Interviewer: What is the target, and where does the binder sit?

Designer: It is an IclR-ED domain-containing protein from Halobacteria, possibly just one domain of it. The binder, a nanobody, is modelled against an acidic helix and nearby loops of mixed charge. All structures and binding effects here are computed predictions, not measurements.

Interviewer: The target sequence is: MAAGDDIPIGNHTYMHWTSLGKAILAHLSSARRSEIIDQHGLPRGTKRTLTNRNELEDELELIRQQGYATDDEEHLRGVRGVAVPIFDSDQNVVSSIGITGPRTRFQSSYVSKMLKTLEYAKNEIEVQSQYYR

The starting nanobody, our first working design, is: QVQLVESGGGLVQAGGSLRLSCGASGTIYNVNRMGWYRQASGKQRELVASINDDDRTHYADSVKGRFTISRDNAKNTVYLQMNSLKPEDTAVYYCKARVYSDDGRKSYWGQGTQVTVSS

Predicted complex (target, then binder):
């Protein structure tokens, strides 16, 4: 998911619905985040969607501190996700990468395993972007 | 309506320890995550530690290795063991519980407990 997209193309998703979108939102400037939210709102996708601005900002602070985002059935019932942000050489967020799957698979041990995989992919992508700015 | 109540705050010398507890005035169902936040005078409230329903924890860098969050699932009670306290840990500490509800996610906040660490 690219950092420049206000709304993902295709299946009518919003950034606050997914781990991919939240990983980007967490690292945008406060001004840029406000523009996105003012333009699109925080529509409800499921009963678990973060639809309150203050609740979302608390979640984004956790994401900034821990270095990854999770989607706990916030886009689709029964589906969880995990994602990490991708930064350019100036430490600006430019995209995110993630993995989604059934809630029953996404227990803590599986999430930890997927995070290791995502961290390796993130490092690979960020090294490549340094050479091809 | 459920209220969270913090206890265990107080005055302590640098290097000392405190244990914060957070309980509910009623029953809380479907807890997603519980956590501790703090707000020092003149500063914004910040996340200190959290624990989710899978027992996955997070700690702010400033407290890693010194603070430990834990919970009692049967009572929806959360604890914060604070060791090796420093004057910069001085703040009002707030407990937060986030739950899933029929109306989406909602949070309950405590009233806060003062922790003061003297040098």
């Amino acid at each position: 998911m690219a950092a420049g997209d206000d709304i993902p193309i295709g299946n009518h998703t919003y950034m606050h619905w997914t781990s991919l979108g939240k990983a980007i939102l967490a690292h945008l400037s406060s001004a840029r985040r406000s523009e996105i939210i003012d333009q699109h709102g925080l529509p409800r996708g499921t009963k678990r969607t973060l639809t309150n601005r203050n609740e979302l900002e608390d979640e984004l602070e956790l994401i900034r501190q821990q270095g990854y985002a999770t989607d706990d059935e916030e886009h689709l019932r029964g589906v969880r996700g995990v994602a990490v942000p991708i930064f350019d050489s100036d430490q600006n967020v430019v995209s995110s990468i993630g993995i989604t799957g059934p809630r029953t698979r996404f227990q803590s041990s599986y999430v930890s395993k997927m995070l290791k995989t995502l961290e390796y992919a993130k490092n690979e992508i960020e090294v490549q972007s340094q050479y091809y700015r | 309506q459920v209220q969270l109540v913090e206890s265990g705050g107080g005055l302590v010398q640098a290097g000392g320890s405190l244990r914060l507890s957070c309980g509910a005035s009623g029953t809380i169902y479907n807890v997603n995550r519980m956590g501790w936040y703090r707000q020092a005078s003149g500063k914004q409230r910040e996340l200190v530690a959290s624990i989710n329903d899978d027992d996955r924890t997070h700690y702010a860098d400033s407290v890693k290795g010194r603070f430990t969050i834990s919970r009692d699932n049967a009572k929806n009670t959360v604890y914060l063991q604070m060791n090796s306290l420093k004057p910069e840990d001085t703040a009002v500490y707030y407990c937060k519980a986030r739950v899933y509800s029929d109306d989406g996610r909602k949070s309950y906040w405590g009233q806060g407990t003062q922790v003061t660490v003297s040098s």

Designer: Numbering runs sequentially along each chain, without an antibody scheme. Changes are always in the binder.

Interviewer: Take aspartate in place of Ile28, which has no steady contact, and serine in place of Gly104, which grazes target Arg44 and Lys47 from CDR3. Does the target get a stronger partner?

Designer: No, a far weaker one is predicted. No reliable pose emerges, so contacts cannot explain why.

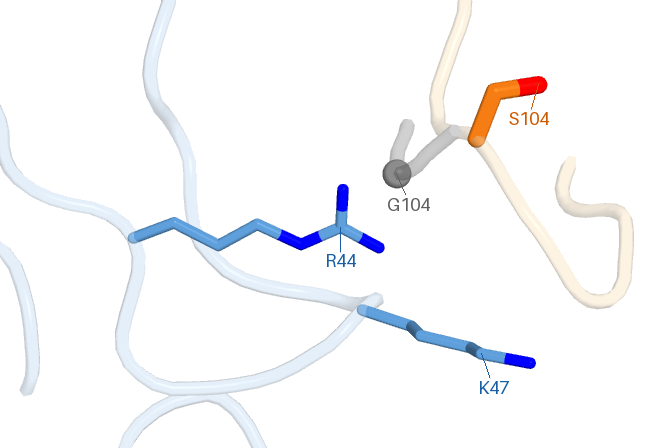
Serine in place of Gly104, overlaid on the earlier pose near target Arg44 and Lys47, with old residue gray, new orange and target blue. Dashes in these pictures mark polar contacts in a single prediction; the text follows the consensus of the predictions, so the two can differ.

Interviewer: Next come leucine in place of Tyr59, lysine in place of Arg98 and threonine in place of Tyr100. The old residues respectively brush target Gln65, pair with Glu55 and Glu59, and touch Arg48 and Asp72. Does this weaken binding?

Designer: No, predicted binding looks unaffected. Lys98 keeps both salt bridges and Thr100 rests against target Lys47 and Arg48, so the replacements may do comparable work. The working design stays.

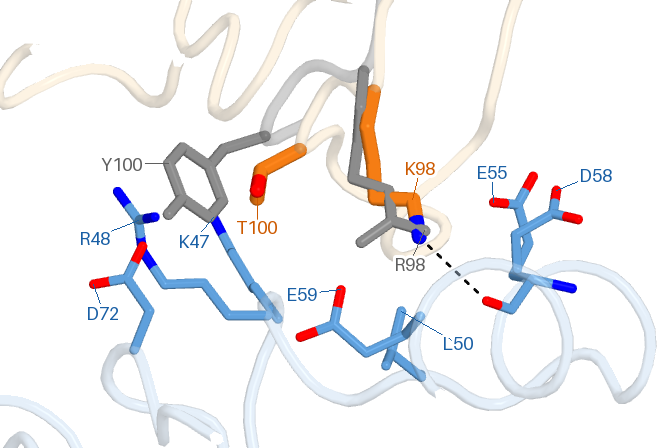
Lysine in place of Arg98 and threonine in place of Tyr100, with target Arg48, Glu55, Glu59 and Asp72.

Interviewer: In CDR2, Asp54 bonds with target Arg80 and Ser108, while His58 touches target Leu62, Gln65 and Gln66. Is phenylalanine in place of Asp54, with serine in place of His58, a gain or a loss?

Designer: A predicted gain, and both carry forward. Phe54 lies against target Ser108, and Ser58 keeps the hydrogen bond to target Gln65. The smaller serine may let the framework settle, since binder Leu47 now reaches target Glu61, but neither change is isolated.

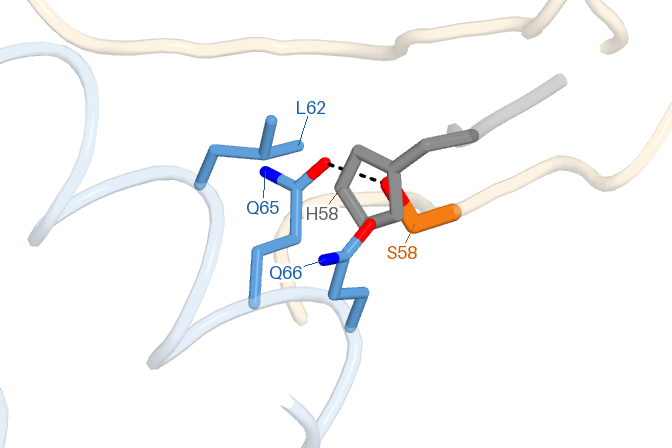
Serine in place of His58, with target Leu62, Gln65 and Gln66.

Interviewer: Tyr100 touches target Arg48 and Asp72, and Asp102 skims target Lys47. How does binding shift with leucine in place of Tyr100 and glutamate in place of Asp102?

Designer: Sharply downward, in the prediction. Leu100 meets target Lys47, Glu102 finds no steady partner, and the binder moves, taking its Leu47 off target Glu61 and Leu62. That lost framework contact may be the cost.

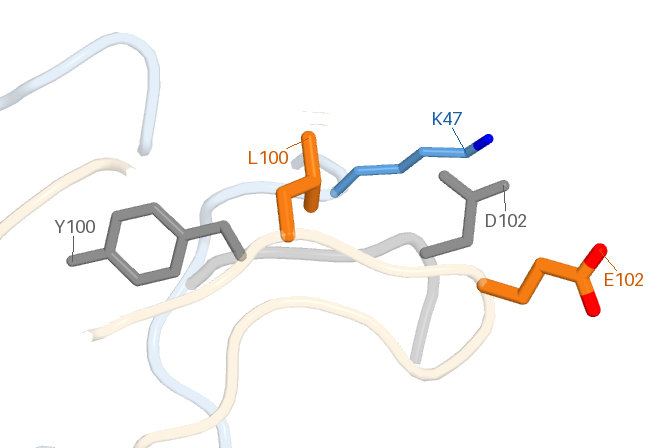
Leucine in place of Tyr100 and glutamate in place of Asp102 near target Lys47, with the old binder overlaid on the new pose.

Interviewer: Suppose we put tryptophan in place of Arg56, which hydrogen-bonds to target Tyr68, and asparagine in place of Gly104, which grazes target Lys47. What happens?

Designer: Binding is expected to weaken greatly, and there is no dependable pose. A bulky ring may be a poor substitute for arginine's flexible, polar reach, though Asn104 could contribute.

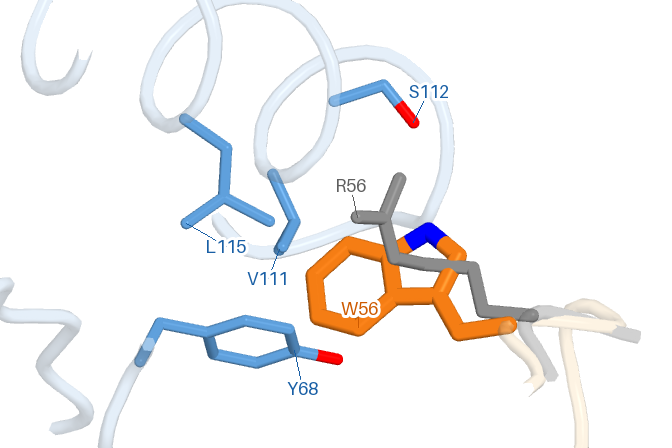
Tryptophan in place of Arg56, overlaid on the earlier pose near target Tyr68, Val111, Ser112 and Leu115.

Interviewer: Consider leucine in place of Phe54, tyrosine in place of Arg56 and glutamate in place of Arg105. The first two touch target Ser108 and Tyr68 respectively, while Arg105 meets target Leu50 and pairs with Glu74. Is the binder likely stickier?

Designer: No, far less sticky, as modelled. The pose moves, with Leu54 on target Arg80, Tyr56 around target Val111 and Glu105 around target Thr51. Reversing the charge that pairs with Glu74 is one plausible cause.

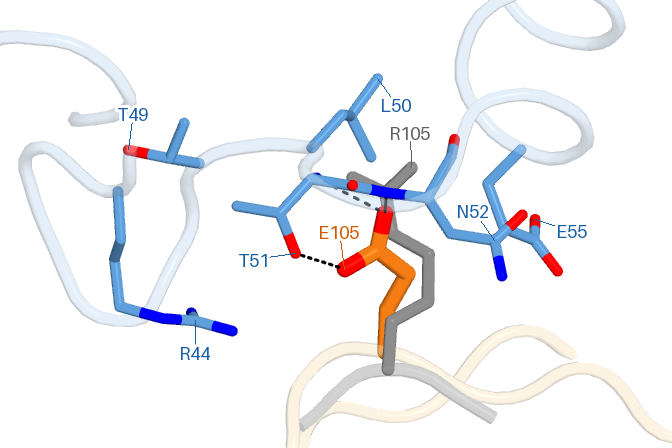
Glutamate in place of Arg105 near target Leu50, Thr51, Asn52 and Glu55, with the old binder overlaid on the new pose.

Interviewer: Now take histidine in place of both Phe54 and Ser58, and alanine in place of Gly104. The originals touch target Ser108, the Gln65 and Gln66 pair, and, faintly, Lys47. A stronger partner?

Designer: No, a much weaker one is predicted. His58 regains target Leu62, but the pose shifts, His54 makes only glancing contact, and binder Leu47 loses target Glu61. That fits a preference for a small residue at binder position 58, without proving it.

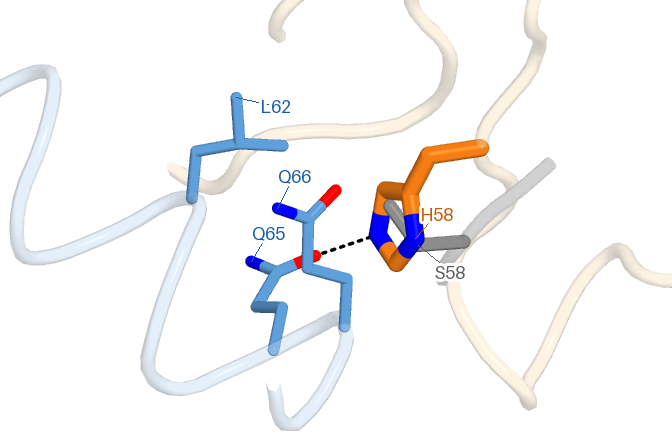
Histidine in place of Ser58, with target Leu62, Gln65 and Gln66.

Interviewer: Phe54 still touches target Ser108, Tyr100 target Arg48 and Asp72, and Gly104, lightly, target Lys47. Do aspartate in place of Phe54, leucine in place of Tyr100 and serine in place of Gly104 weaken binding?

Designer: No, they strengthen predicted binding, and this becomes the working design. Asp54 keeps target Ser108, Leu100 rests on target Asp72, and binder Ser101 and Arg105 gain hydrogen bonds with target Arg48. CDR3 may be better seated. Leu100 and Ser104 each appear in an earlier loss, so context evidently matters.

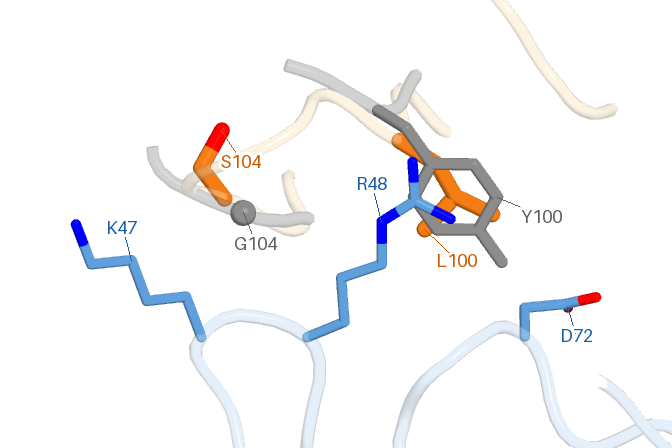
Leucine in place of Tyr100 and serine in place of Gly104, with target Lys47, Arg48 and Asp72.

Interviewer: Arg33 in CDR1 contacts target Leu62 and Gln66, Arg56 bonds to target Tyr68 and Ser112, and Asp102 brushes target Arg48, Arg77 and Arg103. Is tyrosine in place of both Arg33 and Asp102, with valine in place of Arg56, a gain or a loss?

Designer: A large predicted loss, with no trustworthy pose. Removing two hydrogen-bonding arginines together may strip away too much support.

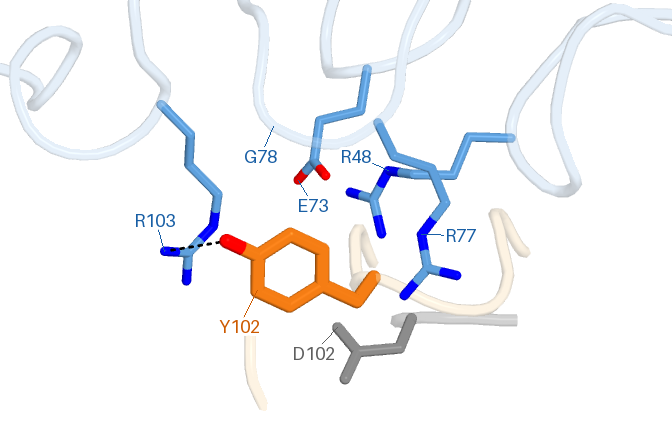
Tyrosine in place of Asp102, with target Arg48, Arg77 and Arg103.

Interviewer: Arg98 forms salt bridges with target Glu59 and Asp72, while Lys106 has no lasting contact. How does binding shift with leucine in place of Arg98 and arginine in place of Lys106?

Designer: Upward, by prediction, and both are kept. Neither new residue steadily touches the target, but binder Arg33 gains a salt bridge to target Glu59, and binder Tyr59 a backbone hydrogen bond to target Gln65. The benefit may be indirect, perhaps from less crowding of positive charges.

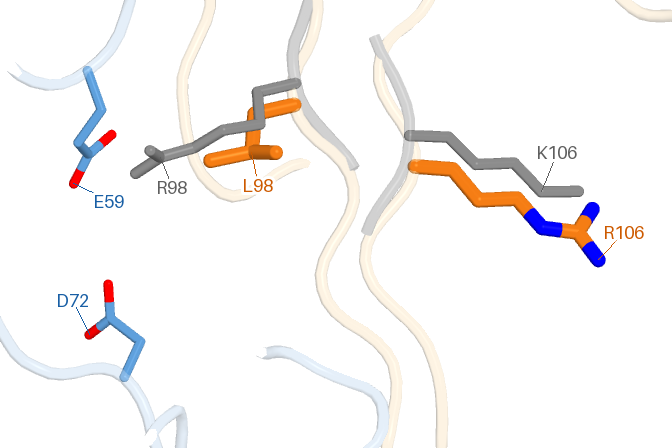
Leucine in place of Arg98 and arginine in place of Lys106, with target Glu59 and Asp72.

Interviewer: Suppose aspartate goes in place of both Ile28 and Asn52, and glutamate in place of Asp102. Ile28 has no steady partner, Asn52 skims target Tyr68, and Asp102 brushes the target's arginines. What happens?

Designer: Probably little change in modelled binding. Glu102 reaches target Arg103, but binder Tyr59 loses its hydrogen bond, possibly cancelling the benefit. The aspartates add no contacts, and nothing is kept.

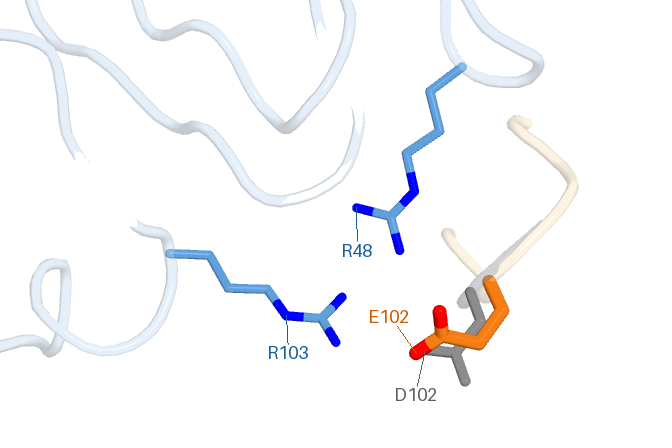
Glutamate in place of Asp102, with target Arg48 and Arg103.

Interviewer: Asp54 lies against target Ser108. Arg105 rests on target Arg48 and Leu50 and pairs with Glu59 and Glu74. Is histidine in place of Asp54, with tyrosine in place of Arg105, likely stickier?

Designer: No, it is predicted to be far less sticky, without a settled pose. Tyrosine cannot form those salt bridges, which may explain it, although His54 could share the blame.

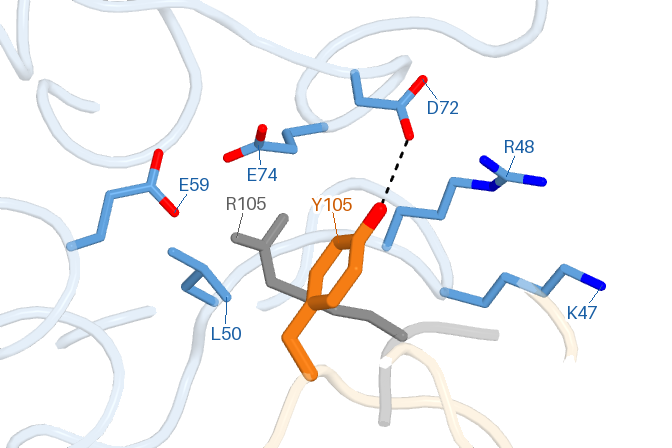
Tyrosine in place of Arg105, with target Arg48, Leu50, Glu59 and Glu74.

Interviewer: Tyr59 bonds through its backbone to target Gln65, and Asp103 pairs with target Arg77. Do leucine in place of Tyr59 and arginine in place of Asp103 make a stronger partner?

Designer: No, a weaker one, as computed. Leu59 only grazes target Gln65, and the new arginine only grazes target Lys47. Trading a salt bridge for a positive charge beside basic loops probably hurts.

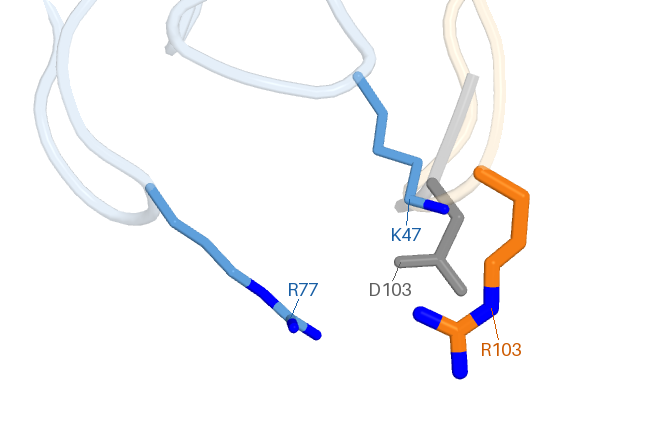
Arginine in place of Asp103, with target Lys47 and Arg77.

Interviewer: Asp54 touches target Ser108, and Ser107 just reaches target Glu55. Do glutamine in place of Asp54 and lysine in place of Ser107 weaken binding?

Designer: Yes, greatly, in the prediction. Lysine near an acidic helix sounds attractive, but no credible pose results, and the contacts leave the cause open.

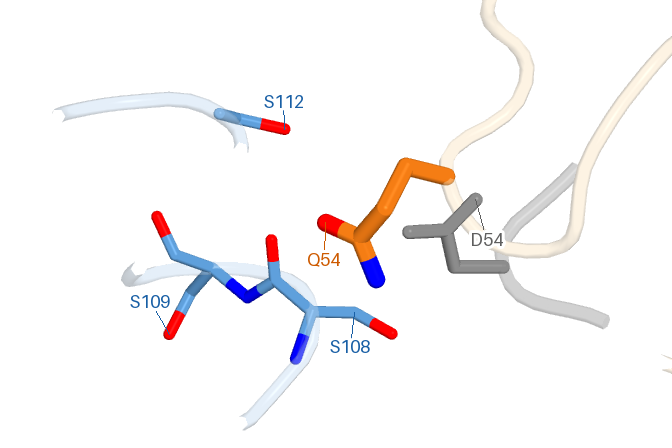
Glutamine in place of Asp54, with target Ser108, Ser109 and Ser112.

Interviewer: Take aspartate in place of Ile28, threonine in place of Ser101 and glutamate in place of Asp102. Of the originals, only Ser101 has a firm contact, a backbone hydrogen bond to target Arg48. Gain or loss?

Designer: Seemingly a wash for predicted binding. Thr101 keeps that bond, and Glu102 pairs with target Arg77 and Arg103, but binder Tyr59 again loses its hydrogen bond. Exposed salt bridges may add little because water competes for the charges.

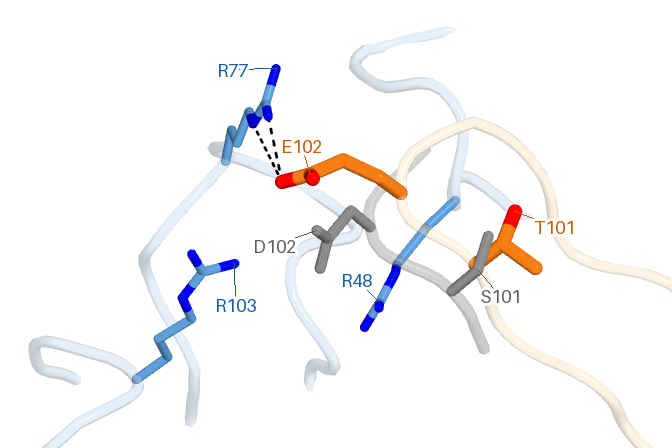
Glutamate in place of Asp102 and threonine in place of Ser101, with target Arg48, Arg77 and Arg103.

Interviewer: How does binding shift with just aspartate in place of Asn52 and glutamate in place of Asp102, where the originals skim target Tyr68 and those arginines?

Designer: No real shift is predicted, so the working design stands. Glu102 pairs with target Arg77 and binder Arg56 gains target Ser108 and Val111, while Tyr59's bond goes. It looks like another even trade.

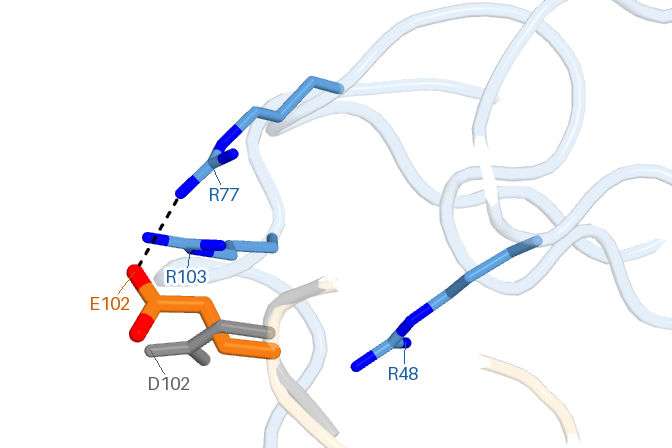
Glutamate in place of Asp102, with target Arg48, Arg77 and Arg103.

Interviewer: Suppose asparagine goes in place of both Ser58 and Asp102, and alanine in place of Ser104. Ser58 holds target Gln65 and Gln66, while the others brush the basic loops. What happens?

Designer: Predicted binding weakens. Asn58 adds contacts with target Leu62 and the Gln66 backbone, the other two still touch only lightly, and binder Tyr59 loses its bond. Extra bulk at binder position 58 may again be unwelcome, though it is not isolated.

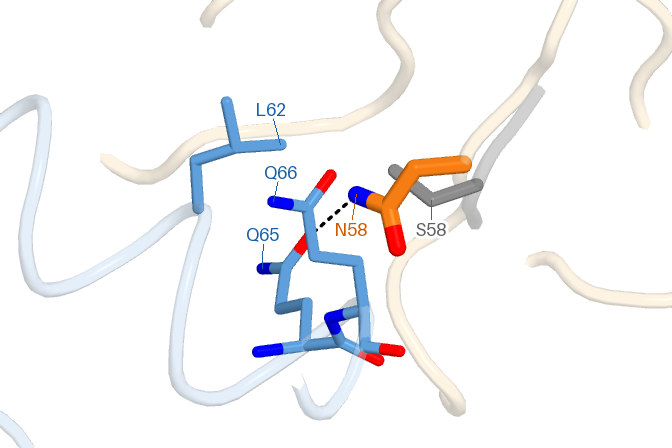
Asparagine in place of Ser58, with target Leu62, Gln65 and Gln66.

Interviewer: Which design is best overall?

Designer: The working design carrying Ser58, Leu98, Leu100, Ser104 and Arg106. It is predicted to bind far better than the start, with a confidently modelled interface. Its sequence is: QVQLVESGGGLVQAGGSLRLSCGASGTIYNVNRMGWYRQASGKQRELVASINDDDRTSYADSVKGRFTISRDNAKNTVYLQMNSLKPEDTAVYYCKALVLSDDSRRSYWGQGTQVTVSS

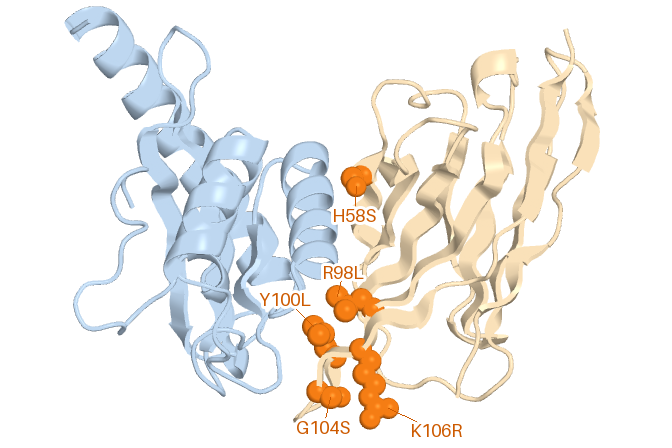
The final complex, with the target pale blue, the binder pale orange and side chains that differ from the start as orange spheres.

Interviewer: What does this target want from a binder?

Designer: The predictions favor positive side chains facing its acidic residues: binder Arg33 at target Glu59, binder Arg45 and Lys96 at target Asp58, and binder Arg105 at target Glu59 and Glu74. Target Arg77 suits an acid, supplied by binder Asp103.

Along the helix around target Gln65, they favor the binder's hydrophobic Leu47, small polar Ser58 and the backbone bond from Tyr59. Binder Arg56 offers a long hydrogen-bond donor to target Ser112. In CDR3, Leu100 with Ser104, and Leu98 with Arg106, are favored as combinations, with no single change proven responsible.

They argue against replacing binder Arg56 or Arg105, reversing the charge of Asp103 or enlarging Ser58, though each warning comes from designs with several changes. Extra salt bridges from binder position 102 bring no predicted gain, so a new contact is best judged alongside what the rest of the interface gives up.